Designing a minibinder for a bacterial SnoaL-like domain-containing protein

Target sequence: MTDTSPKAVVLRAMNLFDGSRAGTDRYLGMFAESAVWEFAPTAESPRWSRVEGKEAARALYYRVYDQRHGVSSTVHEVVAEGDSVVVAYTYSGTVSADVPGFPAGSRRNFECVNLYKVRDGLIVRCVQYTGSPVLAEPAEKGLP

Starting binder sequence: MKKMIIVALRFHLMFAGNPKEFFKEEGVDLSGLSFEEAVEVLDDFFEGEMEKEDIEHILKPYYQ

Predicted structure:
């Protein structure tokens, strides 16, 4: 029997996402149809952004991740209380073009925190806080 | 109308993408424009859905 606690639902969703369209579809399968995504301000984008509904989120995720390779997330901390789940994690991905500070082919890490709300075994809200990117360390150092 | 483009732009910039490349794909050519000209073109493109101050913030690192 699949554990439907808010914590288990969110961790299952985090494990399903891999940046592919199929991974996106499986990830979004953990969300309610009317779920909402919110993205906190960053230095580059100083306003909150909001996406309403699973179909809008699918279109966004496809657009964003179709141009990314080697996407992975490493969860560091999970805290749950009631319907709320907070996940601290590192997102890693490969840069496909030269940009200032990040040569093509380099990996970049983002230190992130997501706040999820879960109702009736489905995620109804995701709030994402994203830190500034840094170059990733070599993979052998990332193995504890 | 333009809300999804604003969110997509956020992710393009987060992944260290140049805004000129992003807008070229949206059919907006910023090449050869001054900072002030580029701000006005994007203000028109966004139809008021992005504040002019935010457009300036995004563009400023790419102009002297």
């Amino acid at each position: 029997m699949t554990d439907t606690s808010p914590k288990a639902v969110v961790l299952r969703a985090m494990n399903l996402f891999d940046g592919s369209r199929a991974g996106t579809d499986r990830y979004l399968g953990m969300f309610a149809e009317s779920a909402v995504w919110e993205f906190a301000p960053t230095a580059e984008s100083p306003r909150w952004s909001r996406v309403e509904g699973k179909e809008a989120a699918r279109a966004l995720y496809y657009r964003v991740y179709d141009q990314r390779h080697g996407v992975s997330s490493t969860v560091h901390e999970v805290v749950a209380e009631g319907d709320s789940v907070v996940v601290a994690y590192t997102y890693s991905g490969t840069v496909s073009a030269d940009v200032p500070g990040f040569p093509a082919g380099s990996r970049r890490n983002f230190e992130c925190v997501n706040l999820y709300k879960v109702r009736d075994g489905l995620i109804v809200r995701c709030v994402q806080y994203t830190g500034s990117p840094v170059l990733a360390e070599p993979a052998e150092k990332g193995l504890p | 109308m333009k809300k999804m483009i604003i969110v997509a732009l956020r992710f393009h910039l987060m992944f260290a993408g140049n805004p000129k490349e992003f807008f070229k794909e949206e059919g907006v050519d910023l090449s050869g424009l001054s900072f002030e000209e580029a701000v006005e073109v994007l203000d028109d493109f966004f139809e008021g859905e992005m504040e002019k101050e935010d457009i300036e913030h995004i563009l400023k690192p790419y102009y002297q």

All structures and outcomes here are computed by a structural model, so they are plausible predictions that no measurement has verified.

1. What does F15W do to the starting design, our first incumbent? Binder F15, in helix 1, lies against target V64, R68, Y91 and F110, and its backbone hydrogen-bonds to R108. Result: Predicted binding is weaker, and F15 stays. The model cannot place the mutant reliably, perhaps because the larger indole ring does not fit the space that phenylalanine occupies.

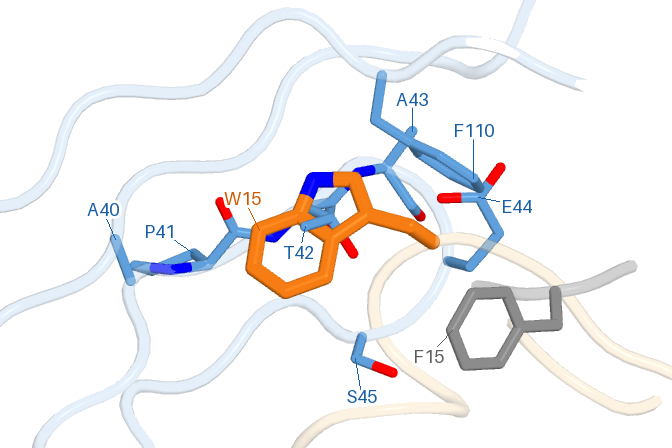
F15W laid onto the incumbent's pose near target T42, S45 and F110, with the old side chain gray, the new one orange and target residues blue. Throughout, dashed lines are the polar contacts of just the one model drawn; the text counts only contacts that most of the models share.

2. Does H57A, in helix 4, make a difference? The binder's histidine hydrogen-bonds to the backbone of target A43 and rests on P46. Result: Predicted affinity is about the same, and the incumbent remains. Alanine cannot make that side-chain bond, but the mutant's pose is uncertain, so contacts cannot explain the tolerance.

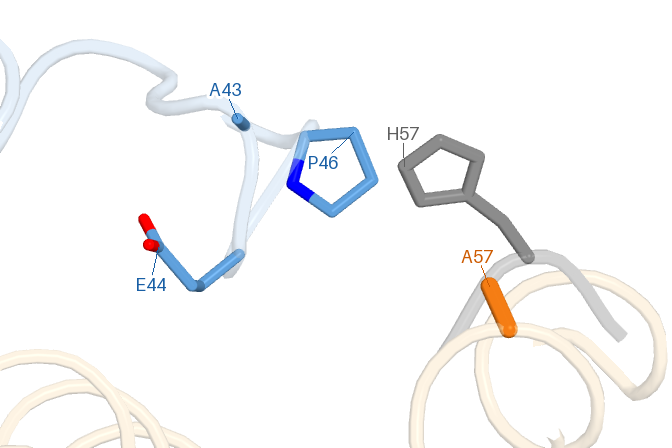
H57A beside target A43, E44 and P46.

3. What if helix 1 takes R10N and M14F together? Binder R10 touches target F39 and S45 and hydrogen-bonds to the A40 backbone, while binder M14 meets target F110 and T130. Result: By the model, this design is about as likely to bind, and it is not adopted. N10 hydrogen-bonds to target S45 and S49, and F14 lies against target F39 and T42. Elsewhere, binder F11, N18 and E21 gain contacts while V7 and A8 lose some, so the changes may cancel.

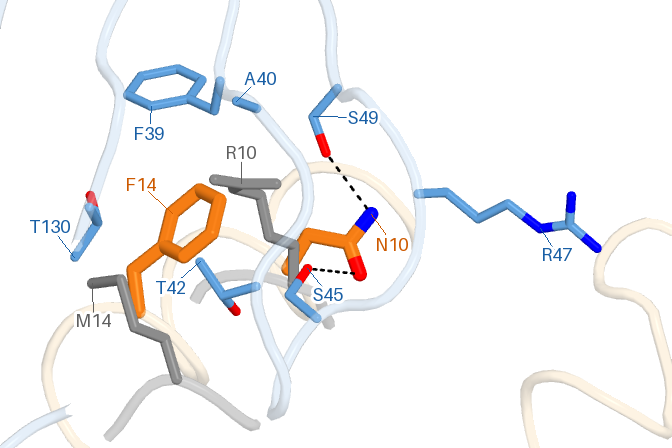
R10N and M14F among target F39, T42, S45, S49 and T130.

4. How does R10V fare alone, replacing the long arginine that reaches target F39, A40 and S45? Result: Predicted binding hardly moves, and the starting design stands. V10 keeps only the contact with target S45, while binder F11 gains target Y61 and binder N18 gains target A97 and D98. The arginine's interactions appear replaceable.

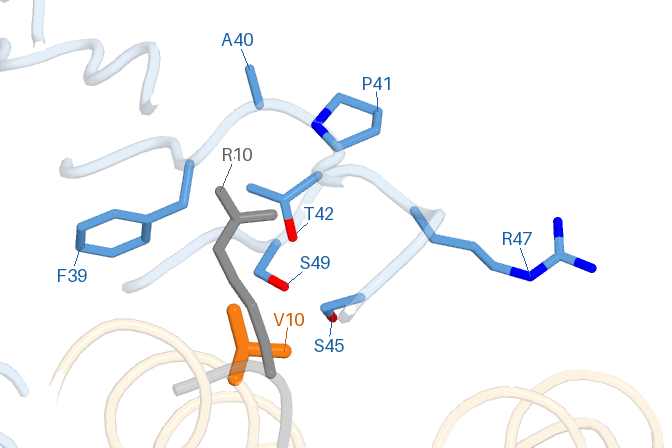
R10V near target F39, A40 and S45.

5. What follows from F11V, which shrinks the helix 1 side chain lying against target F39, L60 and V64? Result: Predicted affinity is higher, and this design becomes the incumbent. V11 reaches the same hydrophobic residues with less bulk, which may let the helix settle differently. Binder H12 gains a hydrogen bond to target Q67, binder V7 leaves target F39, and binder R10 moves from target F39 and A40 to the like-charged R47.

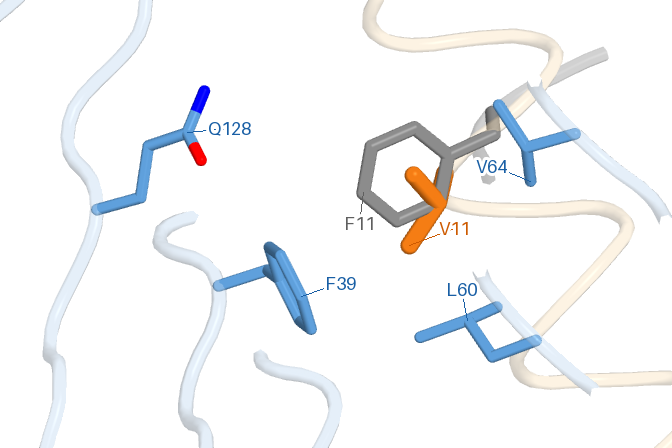
F11V against target F39, L60 and V64.

6. Suppose helix 2 receives E21R and E25F: what then? Binder E21 contacts target Q67 and A97 and hydrogen-bonds to S96, whereas binder E25 only grazes target Q67. Result: This is a far poorer predicted binder, and both mutations are dropped. No dependable pose emerges. Removing two negative charges and adding a positive one near target R63 may be unfavorable, but neither mutation can be singled out.

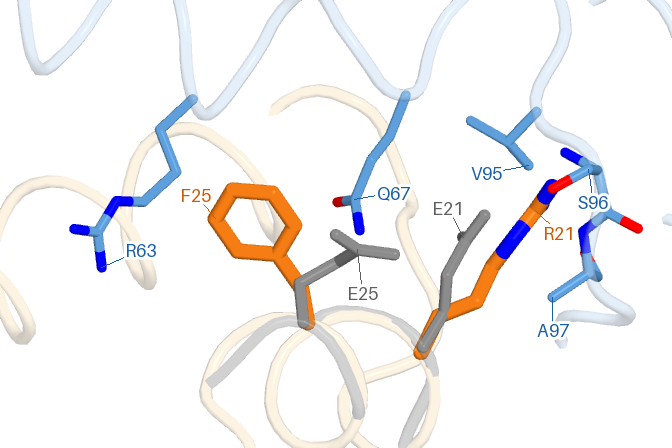
E21R and E25F laid onto the incumbent's pose near target R63, Q67, S96 and A97.

7. What about D54Q with Y62E, both in helix 4? Binder D54 forms a salt bridge with target R47, and binder Y62 leans on target V99 and P100. Result: Predicted binding is much weaker, so the incumbent holds. The model finds no convincing arrangement. Neutralizing the salt bridge and putting a charge against a nonpolar patch could each contribute.

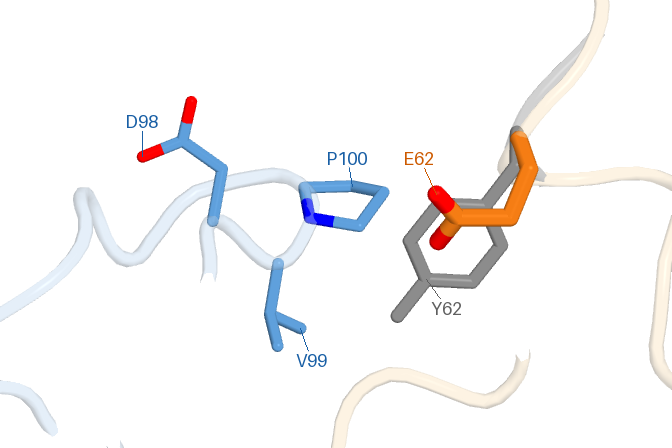
Y62E laid onto the incumbent's pose beside target D98, V99 and P100.

8. How much do M4A and V7N matter, early in helix 1? Binder M4 touches target A56, and binder V7 touches target S49, V51 and L60. Result: Predicted affinity is essentially unchanged, and neither is kept. A4 has no lasting contact, and binder H12 loses its bond to target Q67. N7 still meets target V51 and hydrogen-bonds to the R50 backbone, which may compensate.

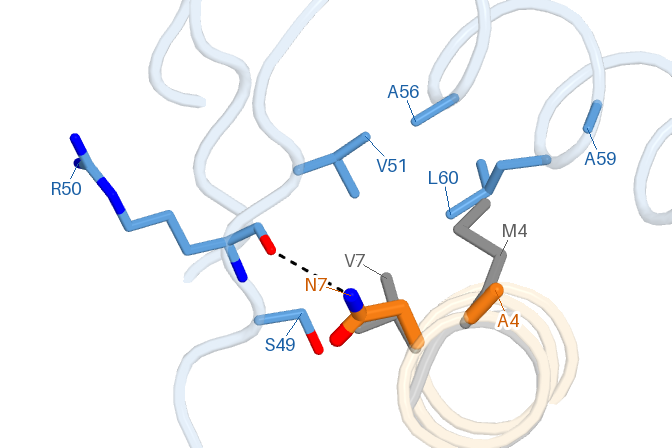
M4A and V7N near target R50, V51, A56 and L60.

9. Where do E21S and F22L lead? In helix 2, binder E21 engages target Q67, S96 and A97, and binder F22 lies along target R63. Result: The design is far less likely to bind, by the model, and is set aside. Its placement is unresolved. Serine may be too short for the glutamate's contacts, and leucine lacks the flat ring that suits an arginine neighbor, though these effects are not separated.

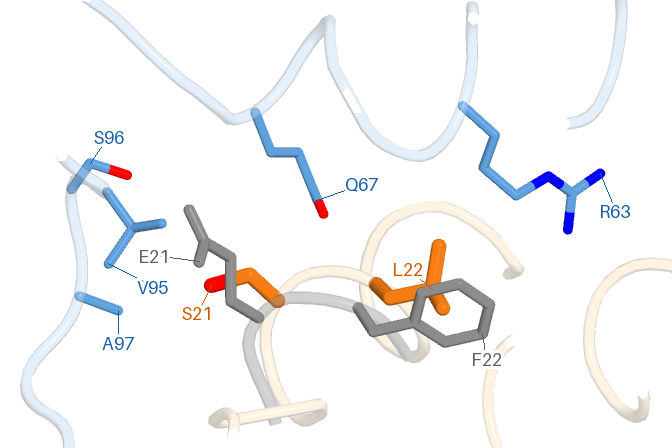
E21S and F22L laid onto the incumbent's pose near target R63, Q67, S96 and A97.

10. What is the effect of P61A, at a helix 4 proline that just brushes target P100? Result: The mutation is predicted to diminish binding, and proline stays. A61 makes the same glancing contact, so the interface offers no explanation. Proline's rigid backbone may help shape this end of the binder.

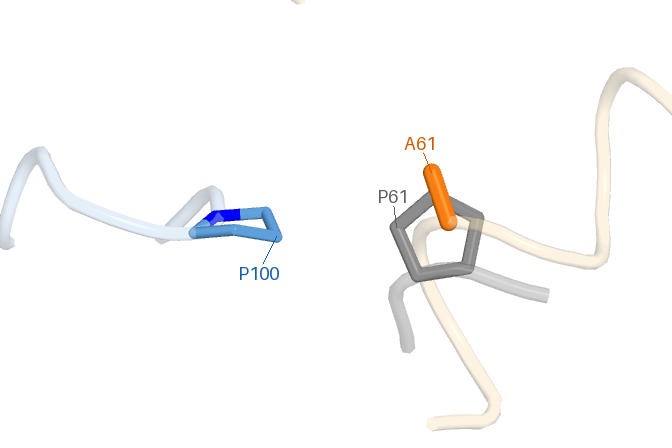
P61A beside target P100.

11. What happens with A16T and E26F? Binder A16, in the loop after helix 1, sits against target F110 and P133 and hydrogen-bonds through its backbone to R108. Binder E26, in helix 2, forms a salt bridge with target R63. Result: Predicted affinity is much lower, and the incumbent is retained. The mutant has no trustworthy pose. Phenylalanine cannot keep the salt bridge, and branched threonine might crowd the loop; either could be responsible.

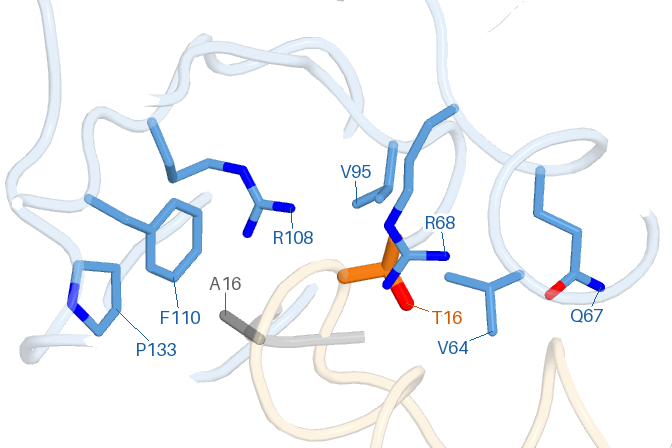
A16T laid onto the incumbent's pose near target R108, F110 and P133.

12. And if A16S is paired with H12D? Binder H12, in helix 1, hydrogen-bonds to target Q67 and R68, while binder A16 again starts beside target R108, F110 and P133. Result: The pair is predicted to boost binding and joins F11V in the incumbent. D12 keeps a backbone bond to target R68 and adds a salt bridge with it. S16 keeps its backbone bond to target R108 and adds one from its hydroxyl. Binder F22 also gains a backbone bond to target R63, although binder A8, N18 and E21 lose contacts. Both new side chains suit arginine partners, so the credit cannot be assigned to one.

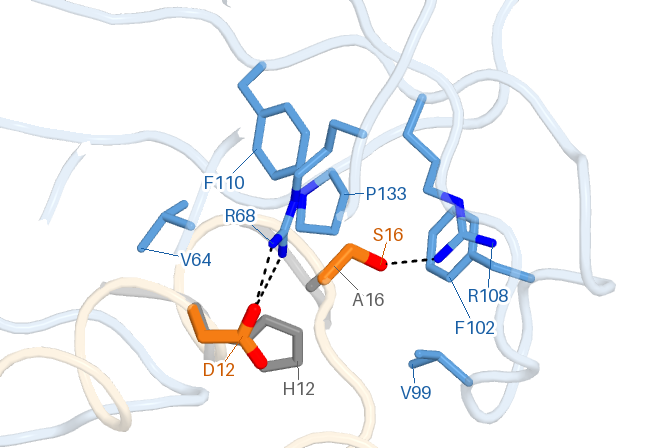
H12D and A16S with target R68, R108 and F110.

13. Does the extra carbon of V7I change anything? Binder V7 now touches target S49 and L60. Result: Predicted binding is about level, so valine stays. I7 keeps those contacts and also reaches target V51, but extra packing here seems to count for little.

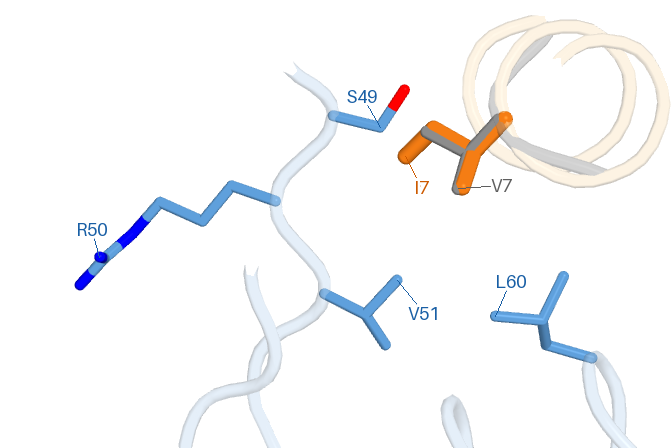
V7I against target S49, V51 and L60.

14. What comes of N18E with E26Q, which leaves the net charge unchanged? Binder N18, in the loop, hydrogen-bonds to the backbone of target D98, and binder E26 pairs with target R63. Result: Predicted binding is far weaker, and neither mutation survives. E18 touches target A97 and V99 without the backbone bond, and Q26 offers target R63 a hydrogen bond in place of a salt bridge. Backbone bonds from binder S16 to target R108 and from binder F22 to target R63 also vanish. Where the charge sits apparently matters, though either mutation could dominate.

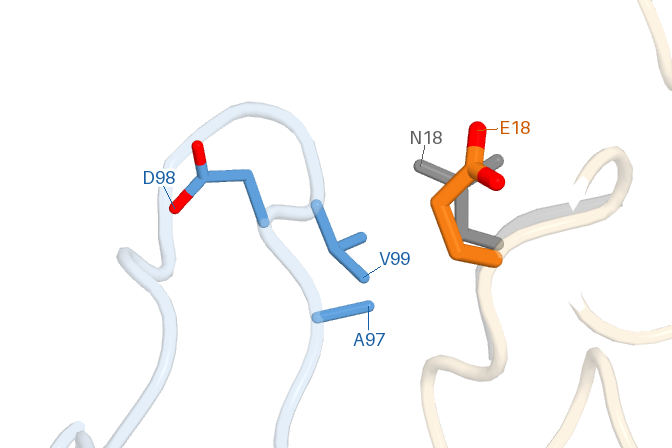
N18E near target A97, D98 and V99.

15. How does the loop respond to G17A? The binder's glycine makes only faint contact with target R68 and V99. Result: The mutant is a much poorer predicted binder, and glycine remains. A17 is just as lightly engaged, but binder S16 loses a hydrogen bond to target R108, binder F15 leaves target T130, and binder F22 loses its backbone bond to target R63. Glycine probably permits a turn that positions the surrounding residues.

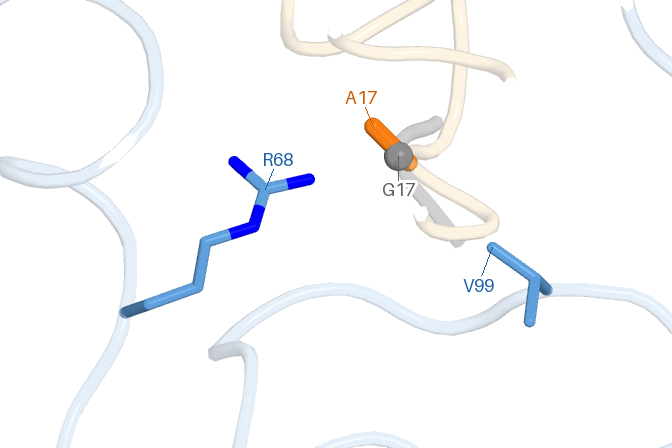
G17A beside target R68 and V99.

16. What does the smaller side chain of F15V bring? Binder F15 now contacts target Y91, F110 and T130, with a backbone bond to R68. Result: Predicted affinity is roughly equal, and the incumbent stays. V15 retains target Y91 and the R68 bond, while binder M14 shifts from target T42 and S45 to T130. The methionine may partly cover for the missing ring.

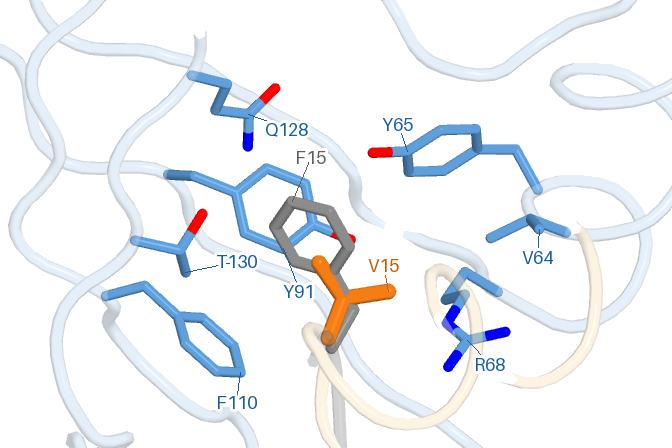
F15V among target R68, Y91, F110 and T130.

17. What should we expect from R10I and F22M? Binder R10 has a backbone bond to target S45 and lies against the positive R47. Binder F22 rests on target R63 and bonds to it through its backbone. Result: By the model, this design is much less likely to bind, and it is discarded. No clear pose is found. Since position 10 has tolerated asparagine and valine, suspicion falls on losing the F22 ring, but that mutation is not tested alone.

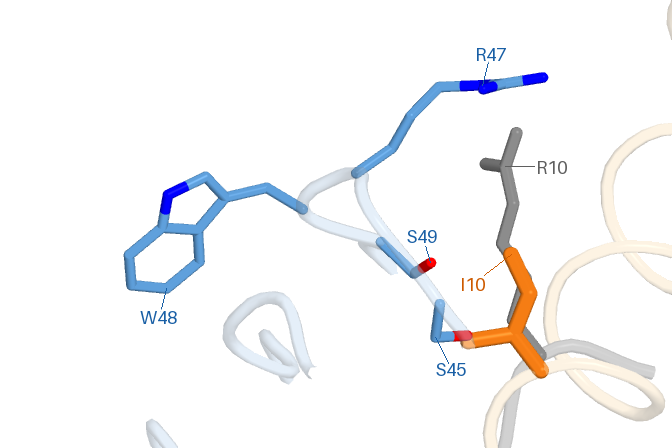
R10I near target S45, R47 and S49.

18. How do R10M and F15L work together? Binder R10 again starts beside target S45 and R47, and binder F15 beside target R68, Y91, F110 and T130. Result: Predicted binding is stronger, and both mutations enter the incumbent. M10 lies against target S45 and keeps its backbone bond, while L15 meets target Y65 and Y91 and keeps its bond to R68. Binder L13 gains target E44 and S45, and binder M14 moves to target T130. Relief of repulsion from target R47 and a better fit for leucine are both plausible, although removing the arginine is not sufficient in the previous design.

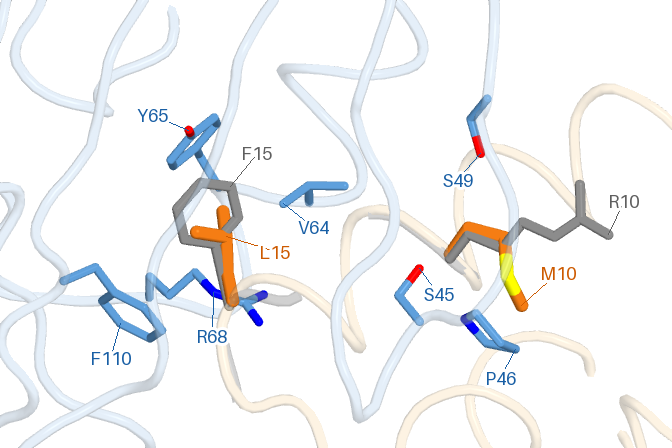
R10M and F15L with target S45, V64, Y65 and R68.

Design 18 is the best overall, a far better predicted binder than the start, and carries R10M, F11V, H12D, F15L and A16S.

Final binder sequence: MKKMIIVALMVDLMLSGNPKEFFKEEGVDLSGLSFEEAVEVLDDFFEGEMEKEDIEHILKPYYQ

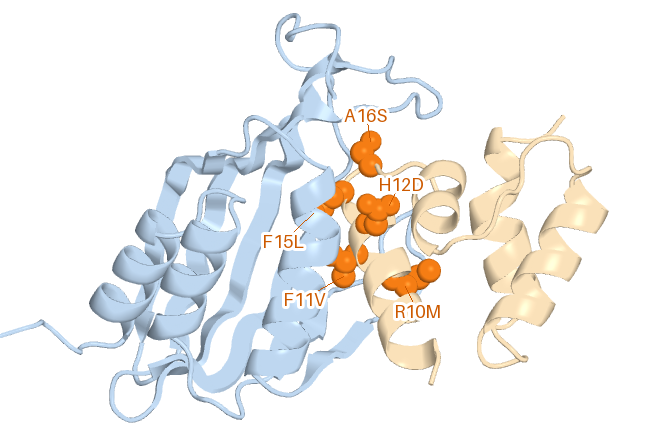
The whole final complex, with the target pale blue, the binder pale orange and side chains that differ from the start as orange spheres.

What, then, does this target want? Along binder helix 1, the predictions favor moderately sized hydrophobic side chains: V11 against target F39, L60 and V64, M14 against target F39 and T130, and L15 against target Y65 and Y91, with neutral M10 by target S45. Only valine at position 11 shows its benefit in isolation. Binder positions 4, 7 and 57 seem tolerant of the mutations tried.

Around that core, the predictions favor partners for the target's arginines. Binder D12, E26 and D54 supply acids for target R68, R63 and R47, respectively; binder S16 offers a small hydroxyl side chain to target R108; and binder F22 lays a ring against target R63. They also favor keeping binder N18, E21 and Y62 beside the target loop from A97 to P100. All these preferences rest on paired mutations and are less certain individually.

The predictions disfavor tryptophan at binder position 15 and the combinations that strip away the acidic or aromatic contacts of helices 2 and 4. They also disfavor alanine in place of binder P61 and especially G17, residues that hardly meet the target but may hold the binder in shape.